# Fitting a minibinder to a bacterial cytidyltransferase-like protein

How does a small protein cover a greasy patch that is surrounded by charge? Nonpolar side chains gain from being buried, while charged groups pay for losing their water unless they find a partner. This site on a bacterial cytidyltransferase-like domain-containing protein presents both kinds side by side.

Target sequence: MKVLTFGTFDNLHPGHIAYLSEAADMGDVTIIVARDQNVEHIKGRVPEGNEQERLLALEEVFPDATVVLGDNEDYLKPVRDAAPDVILMGYDQKLPPGVTEEDLPCPVQRAAAYNPEEYKSSLRRENG

Starting minibinder, 71 residues: MEEEVRKAFEEFKRELERLLGKRFEMKIINRGDFYVANFYRKGSKKRYRAVYEEDENEGEPAFVYLFLRLR

A model of the two together, with the target as the first chain:
């Protein structure tokens, strides 16, 4: 099963890890990393980590994932190239400007909301 | 700090091994603001992951475990 994810992944944090780990549990993951130019265009500011730094960080944490850079002109090009069976989006993630779910070549699913209190419970119960 | 982090992930590894009845290798990745540990077996693409970060409100190191469901 081929799973597609995408995002900026700037300043990688535990919420990103949870989201991408859920994708990895579903199958073979492709992670599309937004290009610096596209992030600046959409958000009005450059990422703190450049696209290569953000890509390398993901490859380190997820060595079995396929990590690729997005396309500066066509948000759907890397989606088509990956030919996924499903796209996993973050629970509150938005599609890129001008892209709707009808434009996507496969179904979309949403990841669980990241809640750190759910993940901390075992250690906190032990009275440290 | 790194020694504390390693001990914490080793505890998690032992619990994971007990739960699943399998032995795992572990790799720790330092992300600056937090640590990630990958738990894996040779020849398998299946990874379990845990996260360690400091709890700002308590002023002492604390765990955040990320336990993902098996498929």
């Amino acid at each position: 099963m081929k799973v597609l994810t995408f995002g900026t992944f700037d300043n990688l944090h535990p919420g990103h890890i949870a989201y991408l780990s859920e994708a990895a549990d579903m199958g073979d993951v492709t992670i599309i990393v937004a290009r610096d130019q596209n992030v600046e265009h959409i958000k009005g500011r450059v990422p703190e980590g450049n696209e290569q730094e953000r890509l390398l960080a993901l490859e380190e944490v997820f060595p079995d994932a396929t990590v690729v850079l997005g396309d500066n002109e066509d948000y759907l090009k890397p989606v088509r190239d990956a030919a996924p069976d499903v796209i996993l989006m973050g629970y509150d993630q938005k599609l890129p400007p001008g892209v709707t779910e009808e434009d996507l070549p496969c179904p979309v699913q949403r990841a669980a909301a990241y809640n750190p209190e759910e993940y901390k419970s075992s250690l906190r119960r032990e009275n440290g | 700090m790194e020694e504390e982090v390693r001990k914490a992930f080793e505890e998690f590894k032992r619990e994971l091994e007990r739960l699943l009845g399998k032995r795992f290798e572990m790799k720790i990745i330092n992300r600056g603001d937090f640590y990630v540990a990958n738990f894996y077996r040779k020849g398998s693409k299946k990874r379990y992951r845990a996260v360690y970060e400091e709890d700002e409100n308590e002023g002492e190191p604390a765990f955040v475990y990320l336990f993902l469901r098996l498929r």

All structures and binding effects described here were predicted, and none were measured. Each variant was built on the best design so far, called the template, and compared with it.

## The central patch and its borders

Against the target, F34M+F63M+Y65I made for an essentially unchanged binder in the predictions. Like the phenylalanine before it, Met34 reached from a binder loop onto target Leu12, His13, Pro14 and Ile17, suggesting that a flexible nonpolar chain can also cover this patch. On the binder's fourth strand, position 63 left target Leu123, while Met63 and Ile65 formed backbone hydrogen bonds with target Ser121 and Tyr119, respectively. The starting design remained the template.

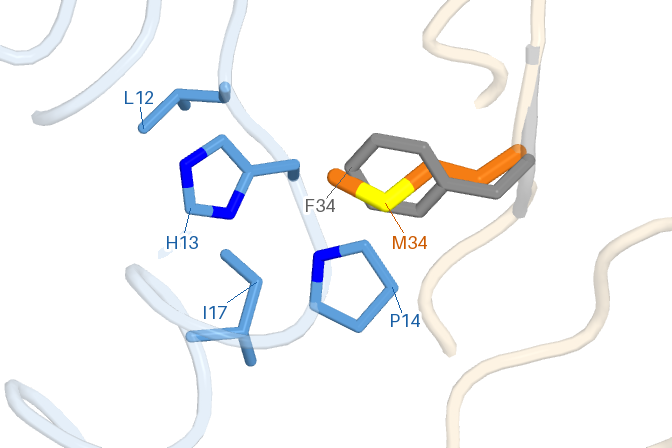
F34M beside target Leu12, His13, Pro14 and Ile17, with the old side chain gray, the new one orange and target residues blue. Here and below, any dashes link polar atoms that lie close in one sampled model; the text goes by what most predictions agree on, which may be fewer bonds.

Predicted binding for the R31K variant seemed level with the template. Lysine preserved this binder loop's salt bridge to target Glu60, so either positive side chain apparently served. The substitution was not kept.

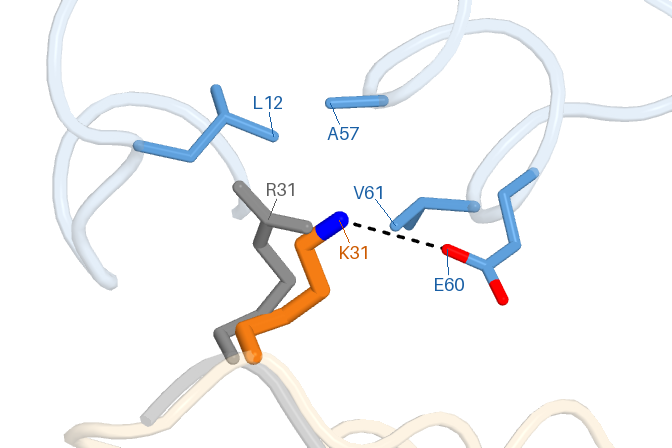
R31K near target Leu12, Glu60 and Val61.

There was reason to expect that K27R+R49K+V64L made binding neither stronger nor weaker, and it was set aside. On the binder's third strand, Lys49 still lay against target Phe62 but hydrogen-bonded to the backbone of target Val61 instead of Ser21, plausibly an even trade. Binder position 27 had no lasting contact, and position 64 only grazed the target.

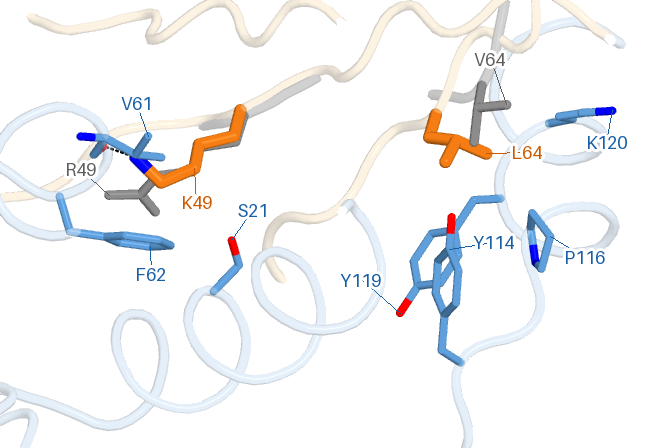
R49K and V64L with target Ser21, Val61, Phe62 and Tyr119.

With N57D included, the binder was predicted to track the template closely. Neither the amide nor the acid at this loop position engaged the target steadily, which probably left the new charge little to act on. The template stayed.

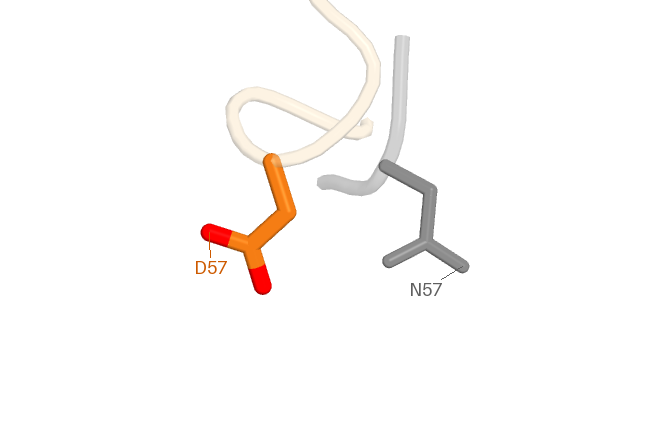
N57D, with no target residue close enough to draw.

## The binder's tail and the facing helix

With F67W, the binder was expected to bind about as tightly as before. Both rings, in the tail after the fourth strand, merely brushed target Tyr119. Elsewhere, binder Phe12 replaced Phe63 against target Leu123, and binder Glu53 met target Pro14. The larger ring seemed to find no extra surface to bury and was not retained.

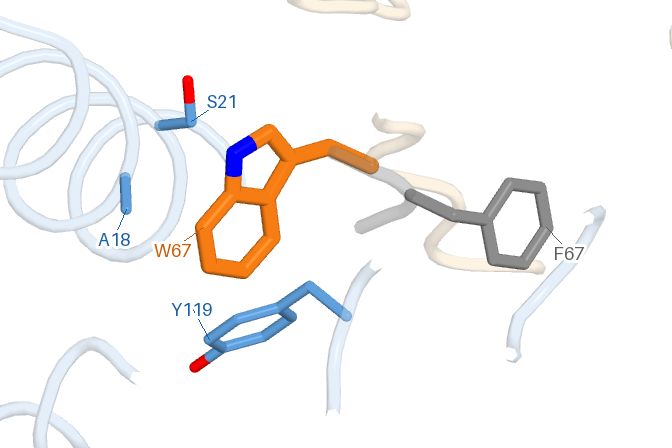
F67W beside target Ala18, Ser21 and Tyr119.

I29R+L66I+R71V made for a worse predicted binder, with no reliable placement on the target. In the template, Ile29 on the first strand rested on target Glu60 and Val61, binder Leu66 covered target Ile17, and binder Arg71 skimmed target Asp25. Putting a charge at 29 or a differently branched chain at 66 could have disturbed that packing, but the effects could not be separated.

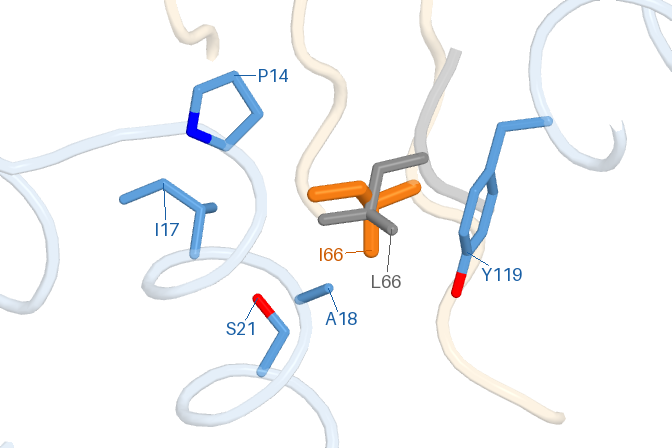
L66I with target Pro14, Ile17, Ala18 and Ser21.

Computed binding strength for N30D+L66F+L68R was higher than for the template, and this variant took its place. The substituted residues did not explain why: binder Asp30 had no steady partner, Phe66 gave up leucine's hold on target Ile17 to graze target Tyr119, and binder Arg68 only just reached target Asp25. However, the whole binder shifted, leaving its Tyr65 against target Pro116 and its Phe67 across target Ile17, Ala18, Ser21 and Tyr119. The gain may have come from this reseating.

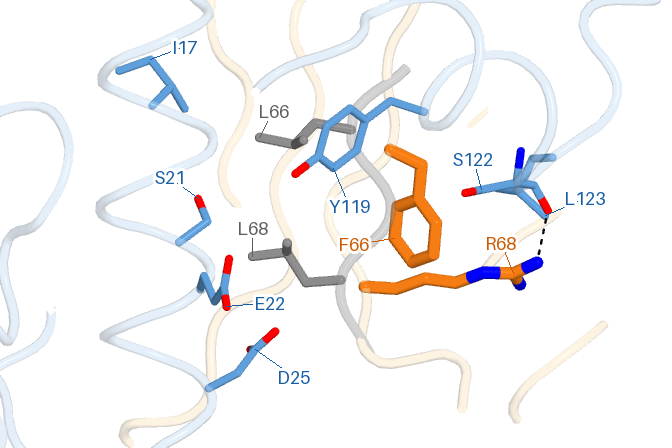
L68R and L66F with target Ile17, Ser21, Asp25 and Tyr119.

## The sheet and loops over the nonpolar patch

There was reason to expect that F34V+V51S+E53M made binding far weaker, and no dependable bound arrangement emerged. Binder Phe34 had covered the patch around target Pro14, with binder Val51 on target Ile17 and binder Glu53 at the fringe. Valine has much less reach than phenylalanine, and serine is small and polar, so together they may have left the patch exposed.

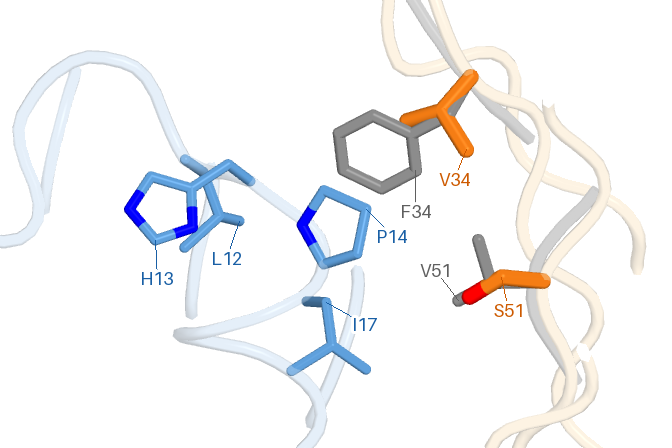
F34V and V51S, laid onto the earlier design's pose, with target Leu12, His13, Pro14 and Ile17.

Carrying I29V+F34Y+E53I, the binder was predicted to underperform the template badly, again without a trustworthy pose. Tyrosine would bring a hydroxyl to the largely nonpolar patch, and valine would shorten the binder's reach toward target Glu60 and Val61. This variant and the previous one also both removed binder Glu53, so position 34 could not take the blame alone.

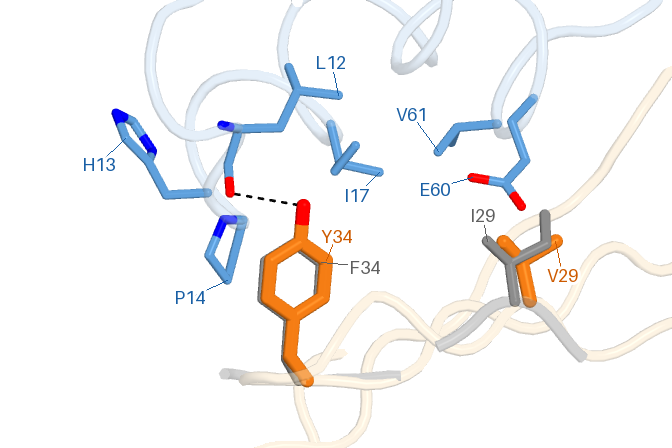
F34Y and I29V with target Leu12, Pro14, Ile17, Glu60 and Val61.

With R31P+Y65A+F66A, the binder was expected to bind less tightly. Its Pro31 exchanged the salt bridge for packing on target Leu12 and Val61. Binder Ala65 made a backbone hydrogen bond to target Tyr119 and binder Ala66 packed on the same residue, but the ring that had spanned target Pro116, Tyr119 and Lys120 was gone. The pose also moved, drawing binder Phe67 off target Ile17 and Ala18. The lost packing probably outweighed the new contacts.

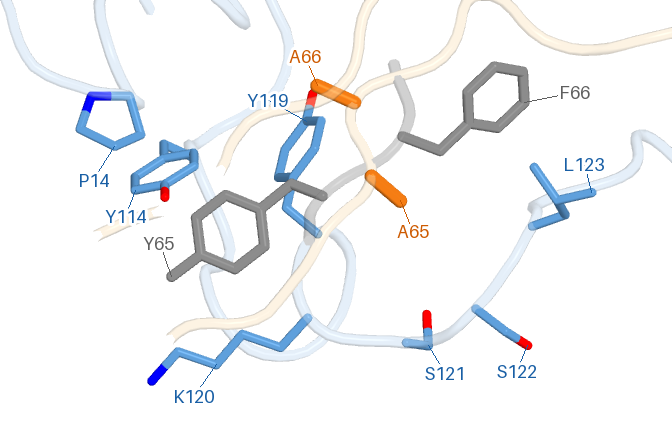
Y65A and F66A with target Tyr114, Tyr119, Lys120 and Leu123.

## Loops along the charged rim

V36A+R47L+P61L made for a far worse binder in the modelling, one that could not be placed with confidence. Binder Arg47 had formed a salt bridge with target Asp64, which leucine cannot do, and Val36 on the binder's second strand had packed against target Val61. Either loss might have mattered, as might freeing the backbone at binder Pro61, which had scarcely touched target Arg125.

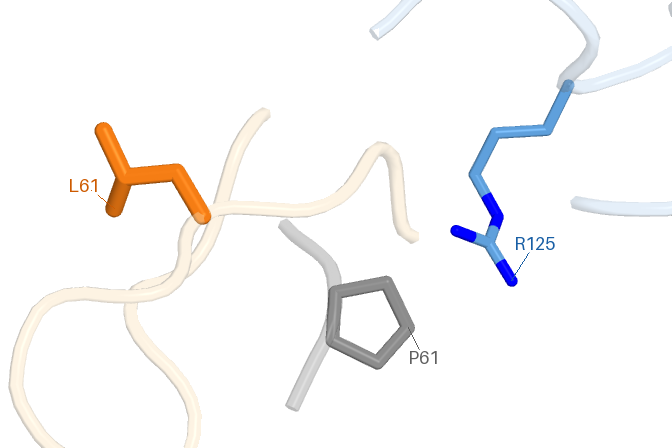
P61L, laid onto the earlier design's pose, near target Arg125.

Predicted binding for E11D+R31E+F67I seemed far lower than for the template, and its pose was uncertain. Binder position 31 had paired with target Glu60, so reversing its charge plausibly set acid against acid. The binder also lost the Phe67 ring over target Ile17 and Ala18, while position 11, in its helix, had no steady contact to lose.

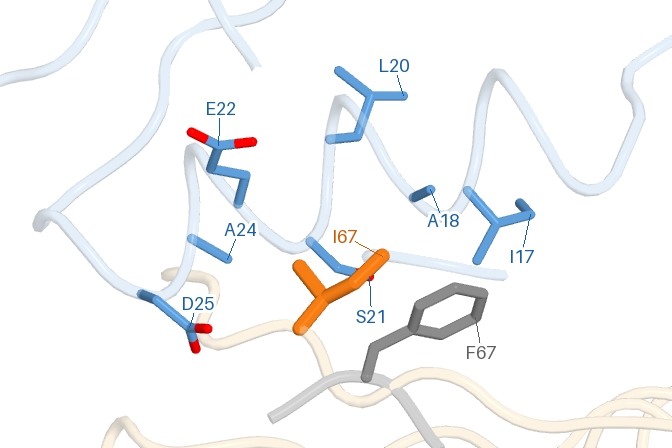
F67I, laid onto the earlier design's pose, with target Ile17, Ala18 and Ser21.

There was reason to expect that R31M+E60S+F67I made binding stronger, and it became the template. Binder Met31 replaced the salt bridge with packing on target Leu12 and Val61, and binder Ile67 held on to target Ile17 and Ala18. The binder's own residue 60 had no steady contact before or after. Elsewhere, binder Lys46 gained a salt bridge to target Asp25, and binder Tyr65 a hydrogen bond to target Tyr114.

Because F67I also appeared in the previous variant, its companions evidently made the difference between the two. Methionine's fit to nonpolar neighbours is an attractive explanation, though it was never isolated.

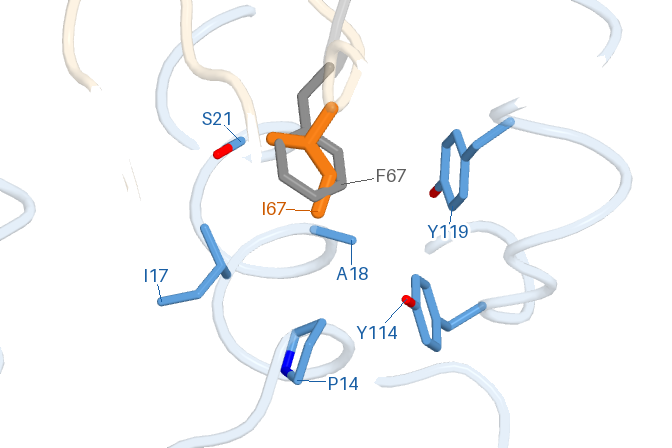
F67I with target Pro14, Ile17, Ala18 and Tyr114.

With I29V+F66W+I67F included, the binder was predicted to fall short of the new template. Its Val29 still reached target Glu60 but lost Val61. Binder Trp66 settled on target Leu123 and the restored Phe67 added target Ser21, yet binder Tyr65 and Arg68 lost their packing on target Leu123 and Glu22, respectively. Bigger rings may have gained contact at their neighbours' expense.

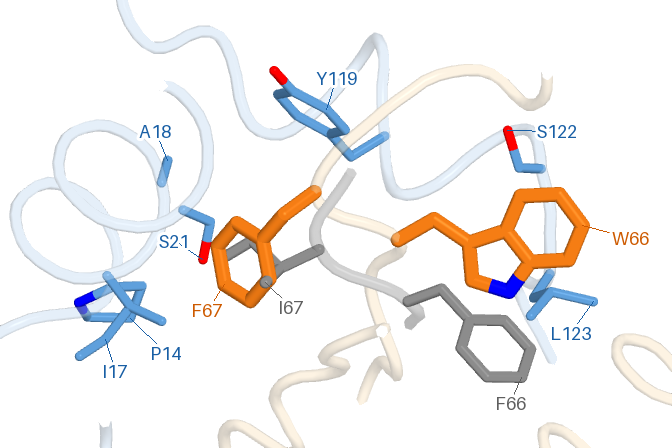
I67F and F66W with target Ile17, Ala18, Ser21 and Leu123.

With M31K+E53V+F63W, the binder was expected to bind far less tightly. Its Lys31 recovered the salt bridge to target Glu60 but surrendered the packing on target Leu12 and Val61. Binder Val53 lost glutamate's light touch on target Pro14 and Tyr114, while binder Trp63 stayed on target Lys120. An exposed ion pair may be worth less here than buried nonpolar surface, although the other substitutions could have contributed.

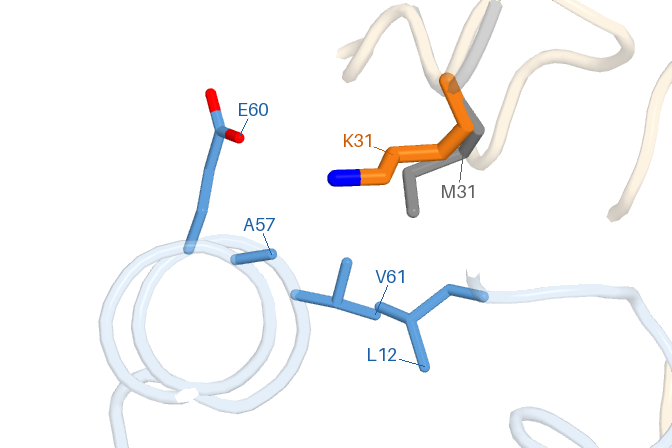
M31K near target Leu12, Glu60 and Val61.

## The fourth strand and the target's C-terminal stretch

Y65L made for a worse predicted binder. The binder's tyrosine had hydrogen-bonded to target Tyr114 while lying against target Tyr119, Lys120 and Leu123, and leucine kept only the Tyr119 contact. As a lone substitution, this was good evidence that the position benefits from more than greasiness, probably from a broad ring with a polar tip.

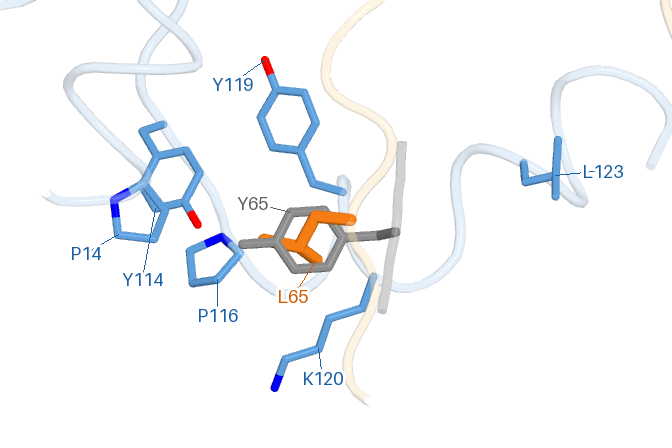
Y65L among target Tyr114, Tyr119, Lys120 and Leu123.

Modelled binding for the F66E variant seemed weaker than for the template. Neither side chain did more than brush the target, so direct contacts explained little. Nearby, however, binder Tyr65 came off target Leu123, and binder Arg68 stopped packing on target Glu22. The ring may have helped to position this stretch in a way that the acid could not.

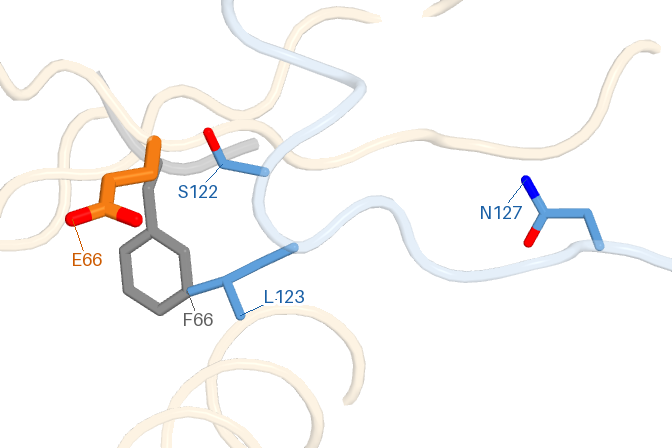
F66E near target Ser122, Leu123 and Asn127.

There was reason to expect that K46E+R47Q+F63M made binding weaker. The binder loop lost its salt bridges from Lys46 to target Asp25 and from Arg47 to target Asp64, and binder position 63 moved from target Lys120 to Pro116. Stripping positive charge from a loop facing aspartates was a likely cost, though not separable from the change at 63.

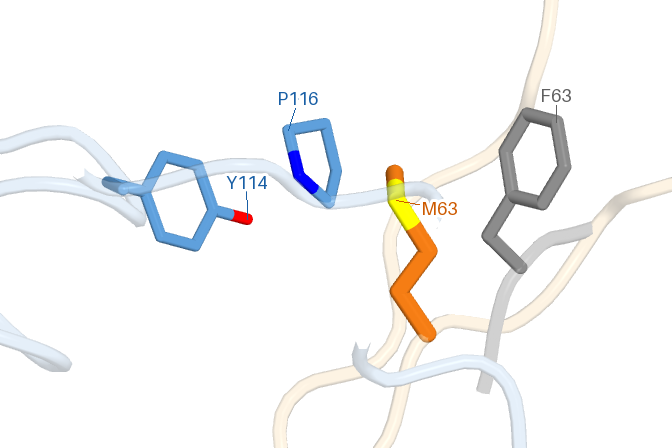
F63M, with the old binder laid onto the new pose, beside target Tyr114 and Pro116.

With P61N included, the binder was predicted to outbind the template, and the substitution was kept. Proline had made no steady contact, and asparagine only grazed target Arg125, but binder Lys45 gained a salt bridge to target Asp28. Proline restricts the backbone, so replacing it may have let the binder settle more comfortably.

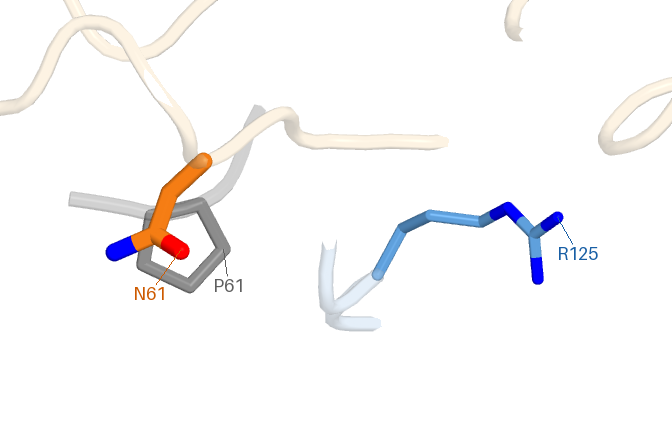
P61N near target Arg125.

## What this surface wants

The P61N variant was the best design overall, with far better predicted binding than the start and a confidently modelled interface. It carried N30D+R31M+E60S+P61N+L66F+F67I+L68R.

Final sequence: MEEEVRKAFEEFKRELERLLGKRFEMKIIDMGDFYVANFYRKGSKKRYRAVYEEDENEGSNAFVYFIRRLR

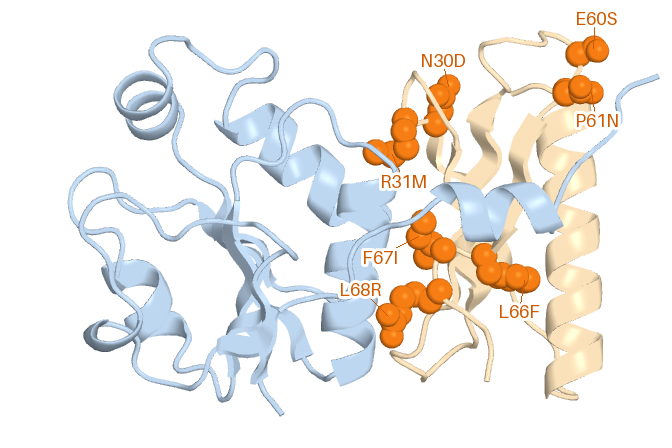
The whole final complex, with the target pale blue, the binder pale orange and side chains that differ from the start as orange spheres.

The predictions favor a nonpolar centre: binder Ile29 and Met31 around target Val61, binder Phe34 across target Leu12, His13, Pro14 and Ile17, and binder Val51 and Ile67 alongside on target Pro14. Methionine appeared tolerable at 34. On the binder's fourth strand, they favor tyrosine at 65, for its reach to target Tyr114 and Tyr119, and phenylalanine over an acid at 66. In the preceding loop, asparagine is preferred to proline at 61.

Around that centre, they favor complementary charges. Binder Lys45, Lys46 and Arg47 paired with target Asp28, Asp25 and Asp64, binder Arg68 with target Glu22 and Asp25, and binder Arg69 with target Glu118. Binder Glu11 and Glu53 answered target Arg125 and Lys120.

The clearest things to avoid are leucine at binder position 65 and glutamate at 66. Less certainly, because these changes came in groups, the predictions disfavor shrinking the side chains at 29, 34, 36 and 51, adding polarity at 34 or 51, returning charge to 31, replacing Glu53 with a nonpolar residue, and removing the positive charges that face the target's acidic rim.